# Mutating a minibinder against a Mannheimia OB-fold protein

The target is an OB-fold protein from Mannheimia sp. HC-2023.

Target sequence: MKKIILSSLVLFTSLAHAGQDAKTAWQTLQNQSANMQKVQISGVVANTEISKCLTPVIYLSDSANGKRYIACVLPRTQSWSLDSYQKGQSLNVSGDYYGFLGGAVVLKNCQVKN

Starting binder: DDDDNNRKLVRLFVQLDAEFDRAGGPDEAIVREFLRRQASKLSRKQRREFRRFIRRVLAAAAAQQ

Folding the sequences together gives this model.
């Protein structure tokens, strides 16, 4: 099977849309006022969970077993999409910076941009 | 450990935010009642941190209206 080289074009496109890595964003945003500004962050899924109210949350880190730097809170209308995201997967997300809570940067209205 | 305690605060925010959605937006009365119900689950430090965070959320929401 010689299925070829489309991977090169995909990688190039992915680099053009990459956000700031999760640990660097975590370090940087702690020193900035949160005003619901949109930020783009790339990271590795450390955990996913769904709340009792069906709100999905993806926690991003620098590794699968890393500290949960980013809490990406997705809209409740996307609760069933969590099956698409697994621990260790690299994601690029965009969301509104709501502040720092429980040691994590909280993004609301978070969306996966991969 | 710290991860478990840290997730607790994010989970509480997510629960409160769902109440905001049901009420049509952020509302100070909803926050007050929510915190009354949840206070026993939080240490004094966690309660201060959560309240500070929510105050910023309310202020930002008001500025957008």
């Amino acid at each position: 099977m010689k299925k070829i080289i489309l991977s090169s074009l995909v990688l190039f496109t992915s680099l053009a849309h990459a956000g700031q890595d999760a640990k660097t964003a975590w370090q940087t945003l702690q020193n900035q006022s949160a005003n619901m500004q949109k930020v783009q962050i790339s990271g590795v899924v450390a955990n996913t969970e769904i709340s009792k109210c069906l709100t999905p949350v993806i926690y991003l880190s620098d590794s699968a077993n890393g500290k949960r730097y980013i809490a990406c809170v997705l809209p409740r209308t996307q609760s069933w999409s969590l099956d698409s995201y697994q621990k260790g997967q690299s994601l690029n997300v965009s969301g509104d910076y709501y502040g720092f809570l429980g040691g994590a940067v909280v993004l609301k209205n978070c969306q996966v941009k991969n | 450990d710290d991860d478990d305690n840290n997730r607790k605060l994010v989970r509480l925010f997510v629960q409160l935010d769902a109440e905001f959605d049901r009420a049509g937006g952020p509302d100070e009365a909803i926050v007050r009642e929510f915190l009354r119900r949840q206070a026993s689950k939080l240490s004094r430090k966690q309660r201060r941190e959560f309240r500070r965070f929510i105050r910023r959320v309310l202020a930002a929401a008001a500025a957008q209206q």

All structures and outcomes here are computed rather than measured, so real binding may differ.

## R7E+R56K

Does R7E+R56K weaken or strengthen the binder's predicted grip? Neither, it is essentially unchanged. In helix 1, Glu7 turns a like-charge encounter with target Arg68 into a salt bridge and hydrogen bonds to target Asn47. It also sits near the target's negative Glu49, which may cancel the gain. Lys56, in helix 3, only grazes the target. The starting binder remains the working design.

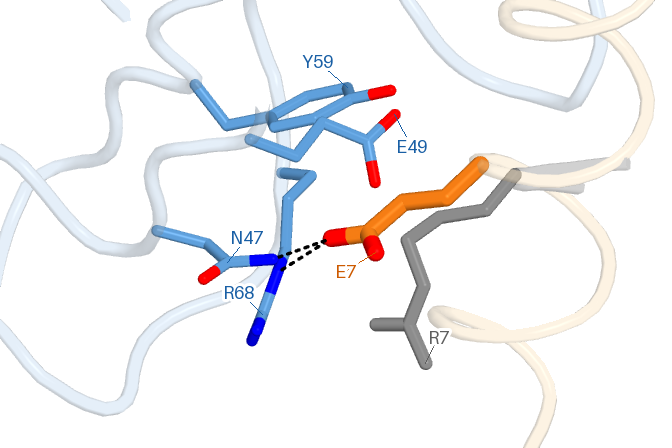
R7E beside target Asn47, Glu49, Tyr59 and Arg68, with the old side chain gray, the new one orange and target residues blue. These views use one predicted model apiece and draw its polar contacts as dashes; a bond that most other predictions lack is treated as absent in the text.

## L9I+E49K

Does L9I+E49K strengthen or weaken the modelled complex? It weakens it. Ile9 keeps the helix 1 contact with target Leu101 and adds Gly102. In helix 3, however, Lys49 loses the hydrogen bond that binder Glu49 makes to the target's Gly102 backbone, a plausible cause.

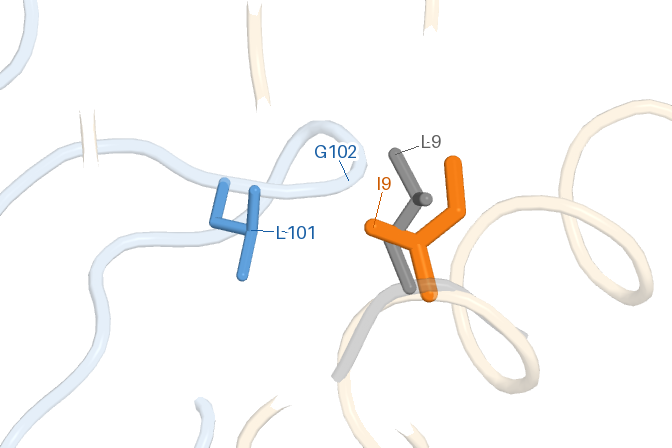
L9I beside target Leu101 and Gly102.

## R11E+F53L+V57L

Does R11E+F53L+V57L retain less predicted affinity than the working design? Yes, far less. Binder Phe53 in helix 3 covers target Tyr98 through Leu101 plus Val106, while the smaller Leu53 reaches only Gly99 and Leu101. Glu11 trades a salt bridge with target Glu49 for contacts at Ser51 and Lys52, and Leu57 stays against target Tyr98. The lost aromatic surface is a likely culprit, though it isn't tested alone.

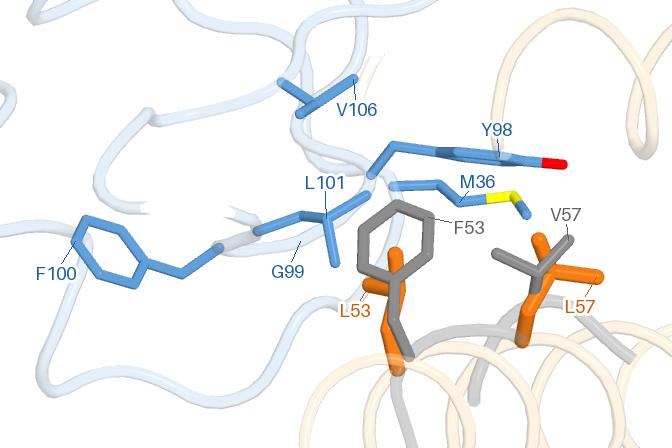
F53L and V57L near target Tyr98, Gly99, Leu101 and Val106.

## D3E+V10A

What does D3E+V10A do to the predicted grip? It weakens it sharply. Glu3 preserves the salt bridge with target Arg68, so suspicion falls on Ala10, which loses valine's contact with target Ala71. Nearby, binder Phe13 slips off target Leu101.

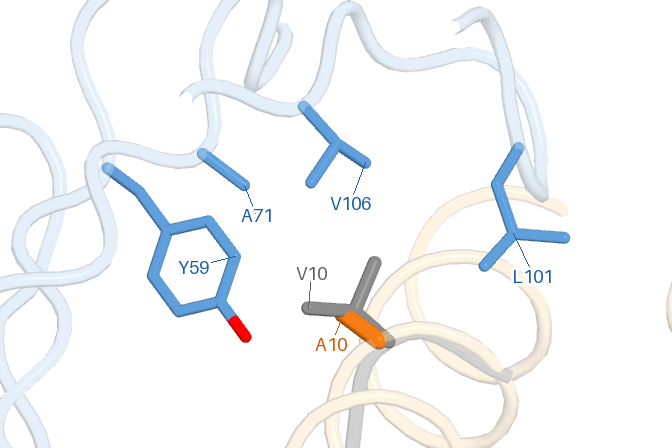
V10A near target Tyr59, Ala71, Leu101 and Val106.

## V10L+Q15E

Is the modelled complex stronger or weaker with V10L+Q15E? Stronger. Leu10 exchanges target Ala71 for Leu101 and Ala104, while Glu15 only brushes target Lys52 and Cys53. Better hydrophobic filling probably helps, even though binder Asn6 loses its hydrogen bond to target Gly102. This becomes the working design.

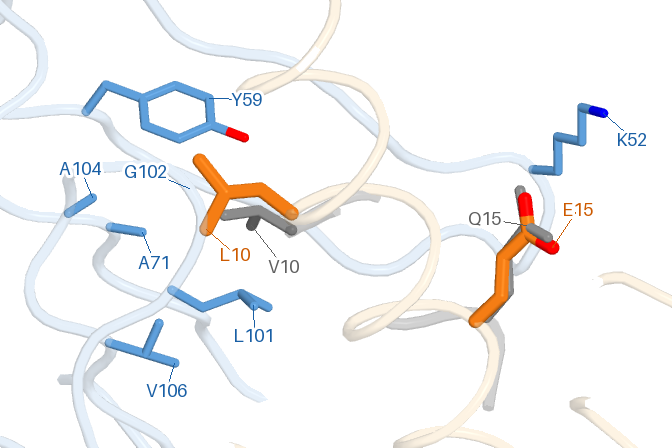
V10L and Q15E with target Lys52, Ala71, Leu101 and Ala104.

## N6H+F53L

Is less affinity predicted for N6H+F53L than for the working design? Yes, much less. The binder can no longer be placed reliably, so the new contacts are unknown. Asn6 normally rests on target Gly102, but the recurring loss of Phe53's broad ring is the stronger suspect.

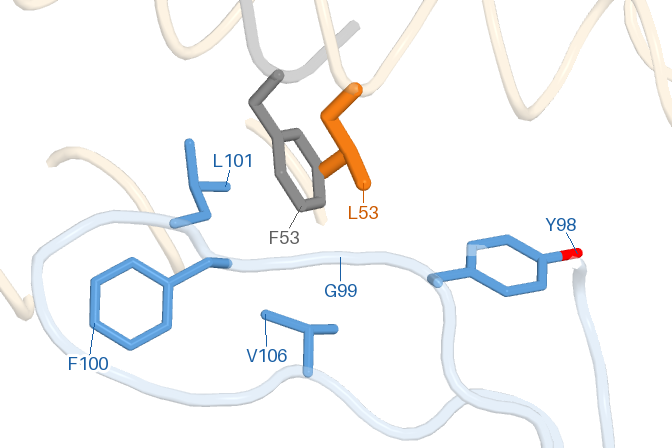
F53L with target Tyr98, Gly99, Phe100, Leu101 and Val106.

## N6R+A18Y+D21E

Does N6R+A18Y+D21E loosen or tighten the predicted grip? It loosens it. Arg6 hydrogen bonds to the target's Gly102 backbone but brings a positive charge near target Lys67. Further along helix 1, Tyr18 adds contact with target Arg76, while Glu21 keeps aspartate's salt bridge to Arg76 and loses the one to Lys108. Either electrostatic change could contribute.

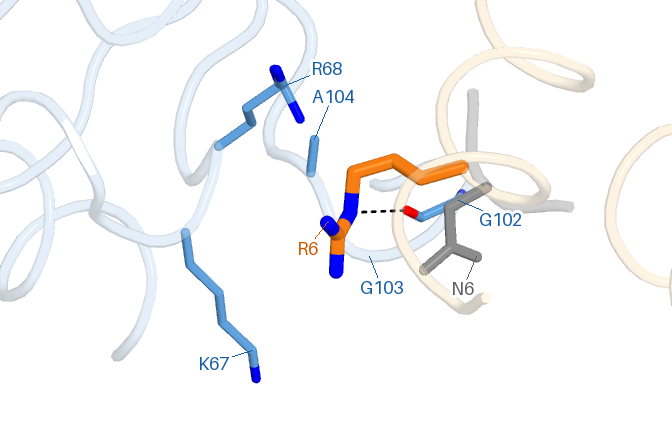
N6R near target Lys67, Arg68, Gly102 and Ala104.

## F13N+A18M+F50Y

Does F13N+A18M+F50Y strengthen or weaken the computed complex? It weakens it greatly, leaving no dependable binding geometry. Before mutation, binder Phe13 lies against target Tyr98, Leu101 and Val106, Ala18 against Cys53, and Phe50 against Leu101. Small, polar asparagine seems especially ill-suited to Phe13's hydrophobic site, though the other mutations may contribute.

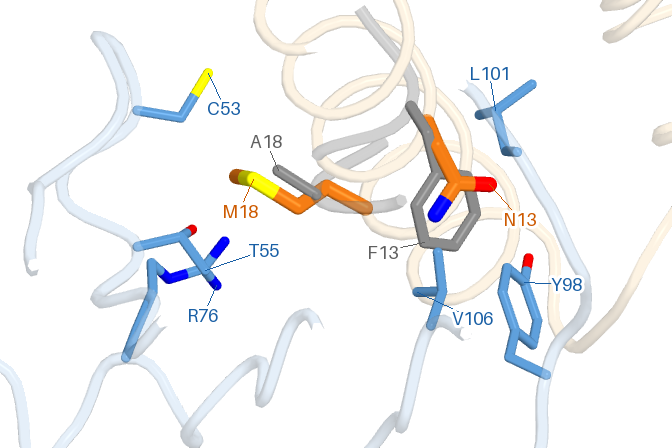
F13N and A18M near target Cys53, Tyr98, Leu101 and Val106.

## E15M+A60R

Does E15M+A60R retain less predicted affinity? Yes, it does. Arg60, late in helix 3, gains a hydrogen bond to the target's Ala34 backbone but gives up alanine's contact with Met36. Met15 stays peripheral, and binder Leu10 loses target Ala104. The lost packing may outweigh the polar gain.

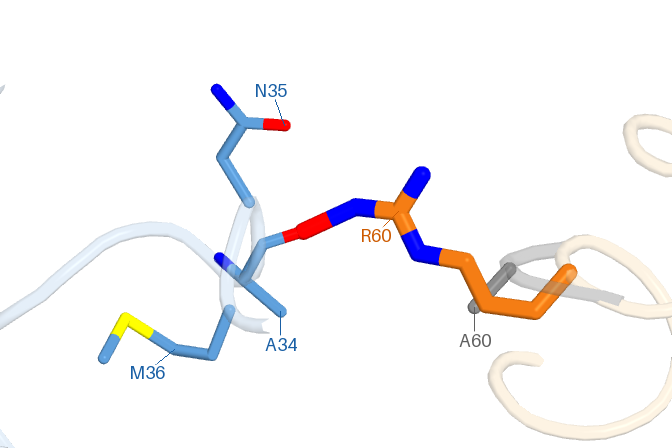
A60R beside target Ala34, Asn35 and Met36.

## R7Y+R11D

How does R7Y+R11D affect the modelled grip? It weakens it. Tyr7 replaces a like-charge pairing with a hydrogen bond to target Arg68. Asp11, however, puts a negative charge beside target Glu49, where arginine forms a salt bridge. That repulsion may account for the drop.

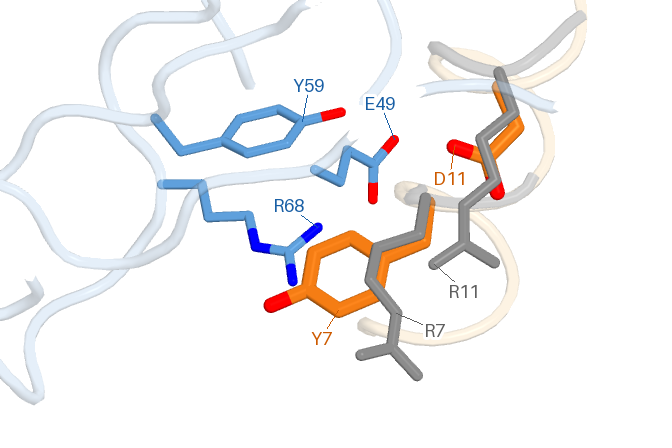
R7Y and R11D near target Glu49, Tyr59 and Arg68.

## D2E+R11S+R56G

Does D2E+R11S+R56G strengthen or weaken the predicted complex? It strengthens it, and the contacts don't explain why. Position 2 has no stable target contact before or after, Gly56 merely skims target Ala34, and Ser11 gives up the salt bridge with target Glu49. Arg11 appears dispensable here. This variant becomes the working design.

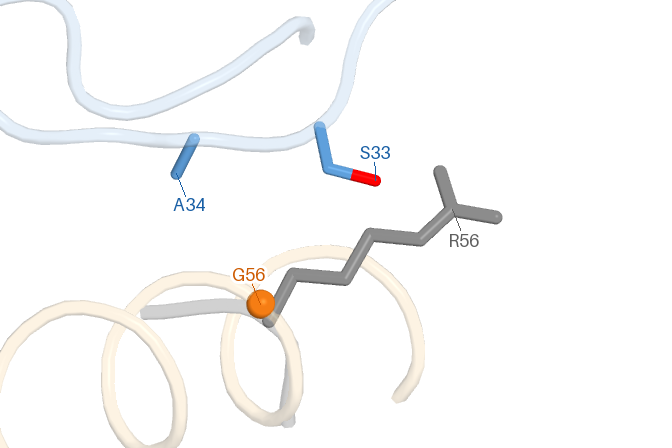
R56G near target Ser33 and Ala34.

## N6R+V57I+A61V

Is N6R+V57I+A61V expected to hold less affinity than the working design? No, about the same. Binder Ile57 keeps target Tyr98 and adds Met36, which Val61 touches just as alanine does. Arg6 presses against the like-charged target Arg68, and binder Asp3 loses its backbone hydrogen bond to that residue. Gains and losses may balance, and the mutations aren't kept.

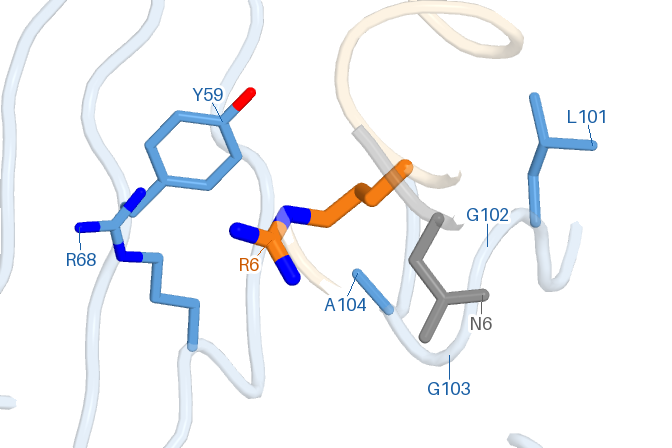
N6R near target Tyr59, Arg68 and Gly102.

## N6R+A61V

Does N6R+A61V weaken or strengthen the predicted grip? It weakens it. Val61 stays on target Met36, while Arg6 again crowds target Arg68, and binder Asp3 loses both its salt bridge and its hydrogen bond there. Only V57I separates this variant from the previous one, suggesting that isoleucine offsets the cost.

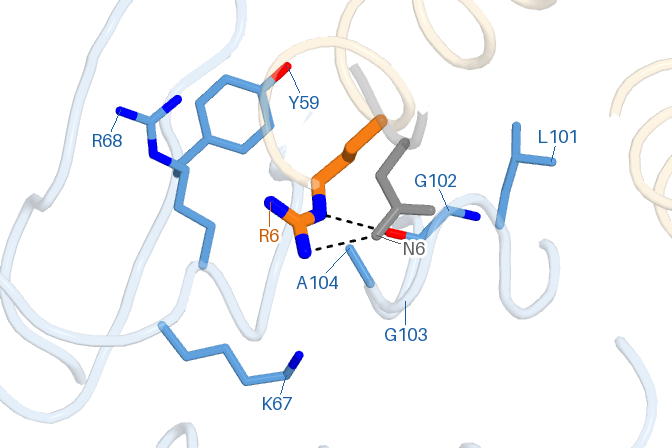
N6R near target Lys67, Arg68 and Gly102.

## V14I+E49W+A60S

Is the computed complex stronger or weaker with V14I+E49W+A60S? Weaker. Ile14 extends from target Thr55 to target Val57, and Ser60 adds a hydrogen bond to the target's Asn35 backbone. Trp49 loses the bond to target Gly102 and hardly reaches Leu101. As with lysine, losing the binder's Glu49 is a plausible cause.

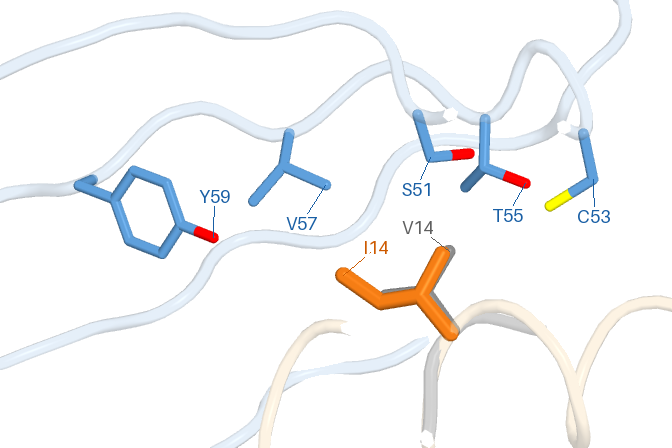
V14I near target Thr55, Val57 and Tyr59.

## A18Y+D21E

Does A18Y+D21E retain less predicted affinity? No, roughly the same, so the working design stands. Tyr18 keeps target Cys53 and adds Arg76, and this time Glu21 preserves the salt bridges to both Arg76 and Lys108. That points toward N6R as the liability in N6R+A18Y+D21E, although the working design has since changed.

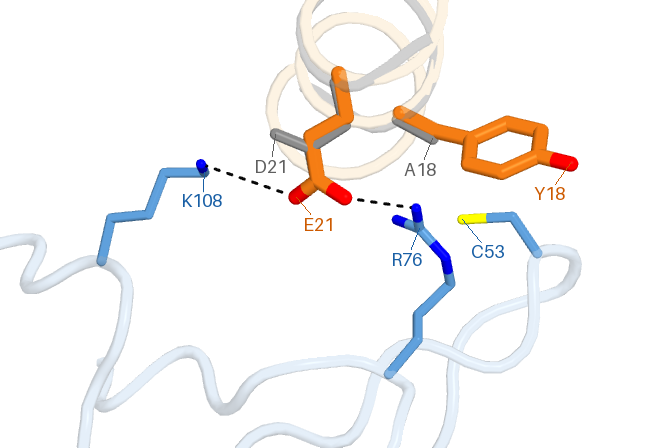
A18Y and D21E beside target Cys53, Arg76 and Lys108.

## F13H+D21S+F53I

What happens to the predicted grip with F13H+D21S+F53I? It weakens drastically, and the binder's placement becomes uncertain. Both phenylalanines that cover target Tyr98, Leu101 and Val106 are gone, as is the charge that pairs with target Arg76 and Lys108. Any of these losses could matter.

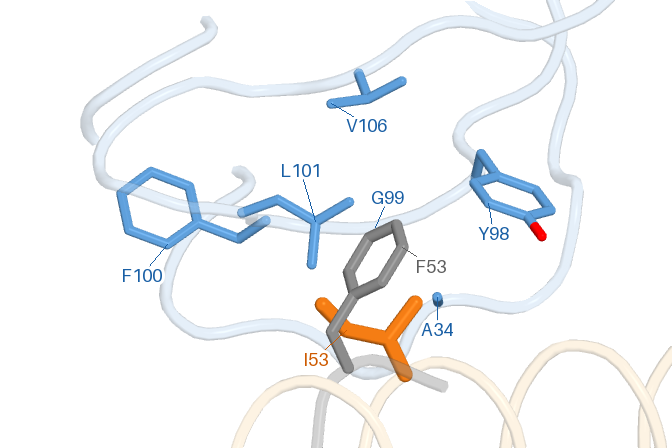
F53I with target Tyr98, Phe100, Leu101 and Val106.

## L9I+L10G+V14A

Does L9I+L10G+V14A strengthen or weaken the modelled complex? It weakens it severely. Ile9 and Ala14 keep their respective target partners, Leu101 and Thr55, but Gly10 loses Ala104 and scarcely touches Leu101. Binder Asp3 and Arg7 also lose their salt bridges. Glycine probably leaves a gap and may destabilize the helix.

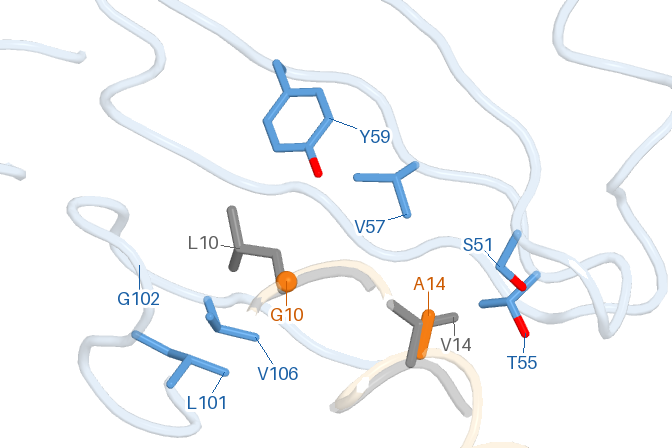
L10G and V14A near target Thr55, Tyr59 and Leu101.

## L10I+D17E+E49M

Is less affinity predicted for L10I+D17E+E49M? Yes, far less. Glu17 keeps the salt bridge with target Lys108, but Met49 loses the hydrogen bond to target Gly102. Ile10 touches target Ala71 instead of Ala104, while binder Phe13 leaves target Leu101 and Asp3 loses its bonds to Arg68. Isoleucine's branching may fit poorly, though the loss of binder Glu49 clouds that reading.

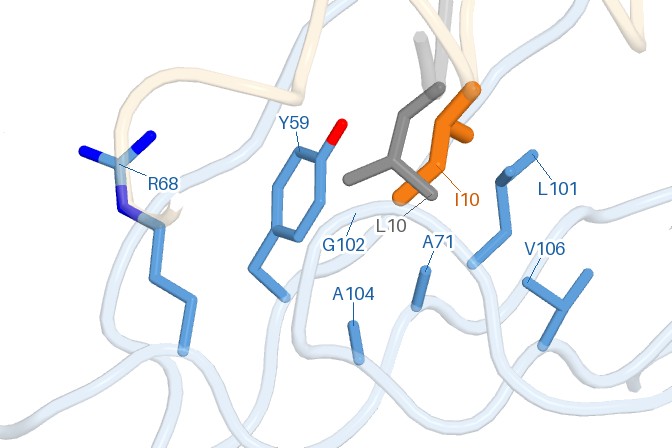
L10I near target Ala71, Leu101 and Ala104.

## What this target wants

The best design by prediction combines V10L+Q15E with D2E+R11S+R56G.

Final binder: DEDDNNRKLLSLFVELDAEFDRAGGPDEAIVREFLRRQASKLSRKQRREFRRFIRGVLAAAAAQQ

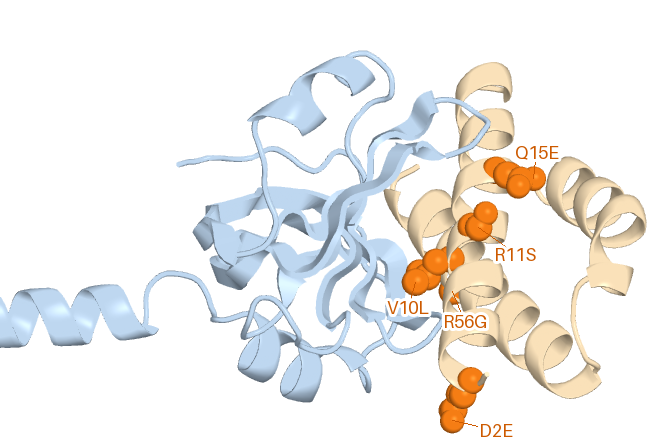
The final complex, with the target pale blue, the binder pale orange and side chains that differ from the start as orange spheres.

The predictions favor a hydrophobic core around target Tyr98, Leu101 and Val106. Binder Phe13 and Phe53 appear central, supported by Leu9, Leu10, Phe50 and Val57. Every variant replacing Phe13 or Phe53 fares far worse, though always alongside other mutations. Leucine looks best at position 10, where variants with alanine, glycine or isoleucine do badly.

Around that core, the predictions favor acidic binder residues: Asp3 facing target Arg68, Asp17 facing Lys108, aspartate or glutamate at 21 facing Arg76 and Lys108, and Glu49 bonded to the Gly102 backbone. Small Ala60 suits the target surface near Met36, and isoleucine at binder position 57 may help there too.

They discourage arginine at binder position 6, near the target's Lys67 and Arg68, and an acid at position 11, near the target's Glu49. An added hydrogen bond does not guarantee a better prediction, especially when existing packing is lost.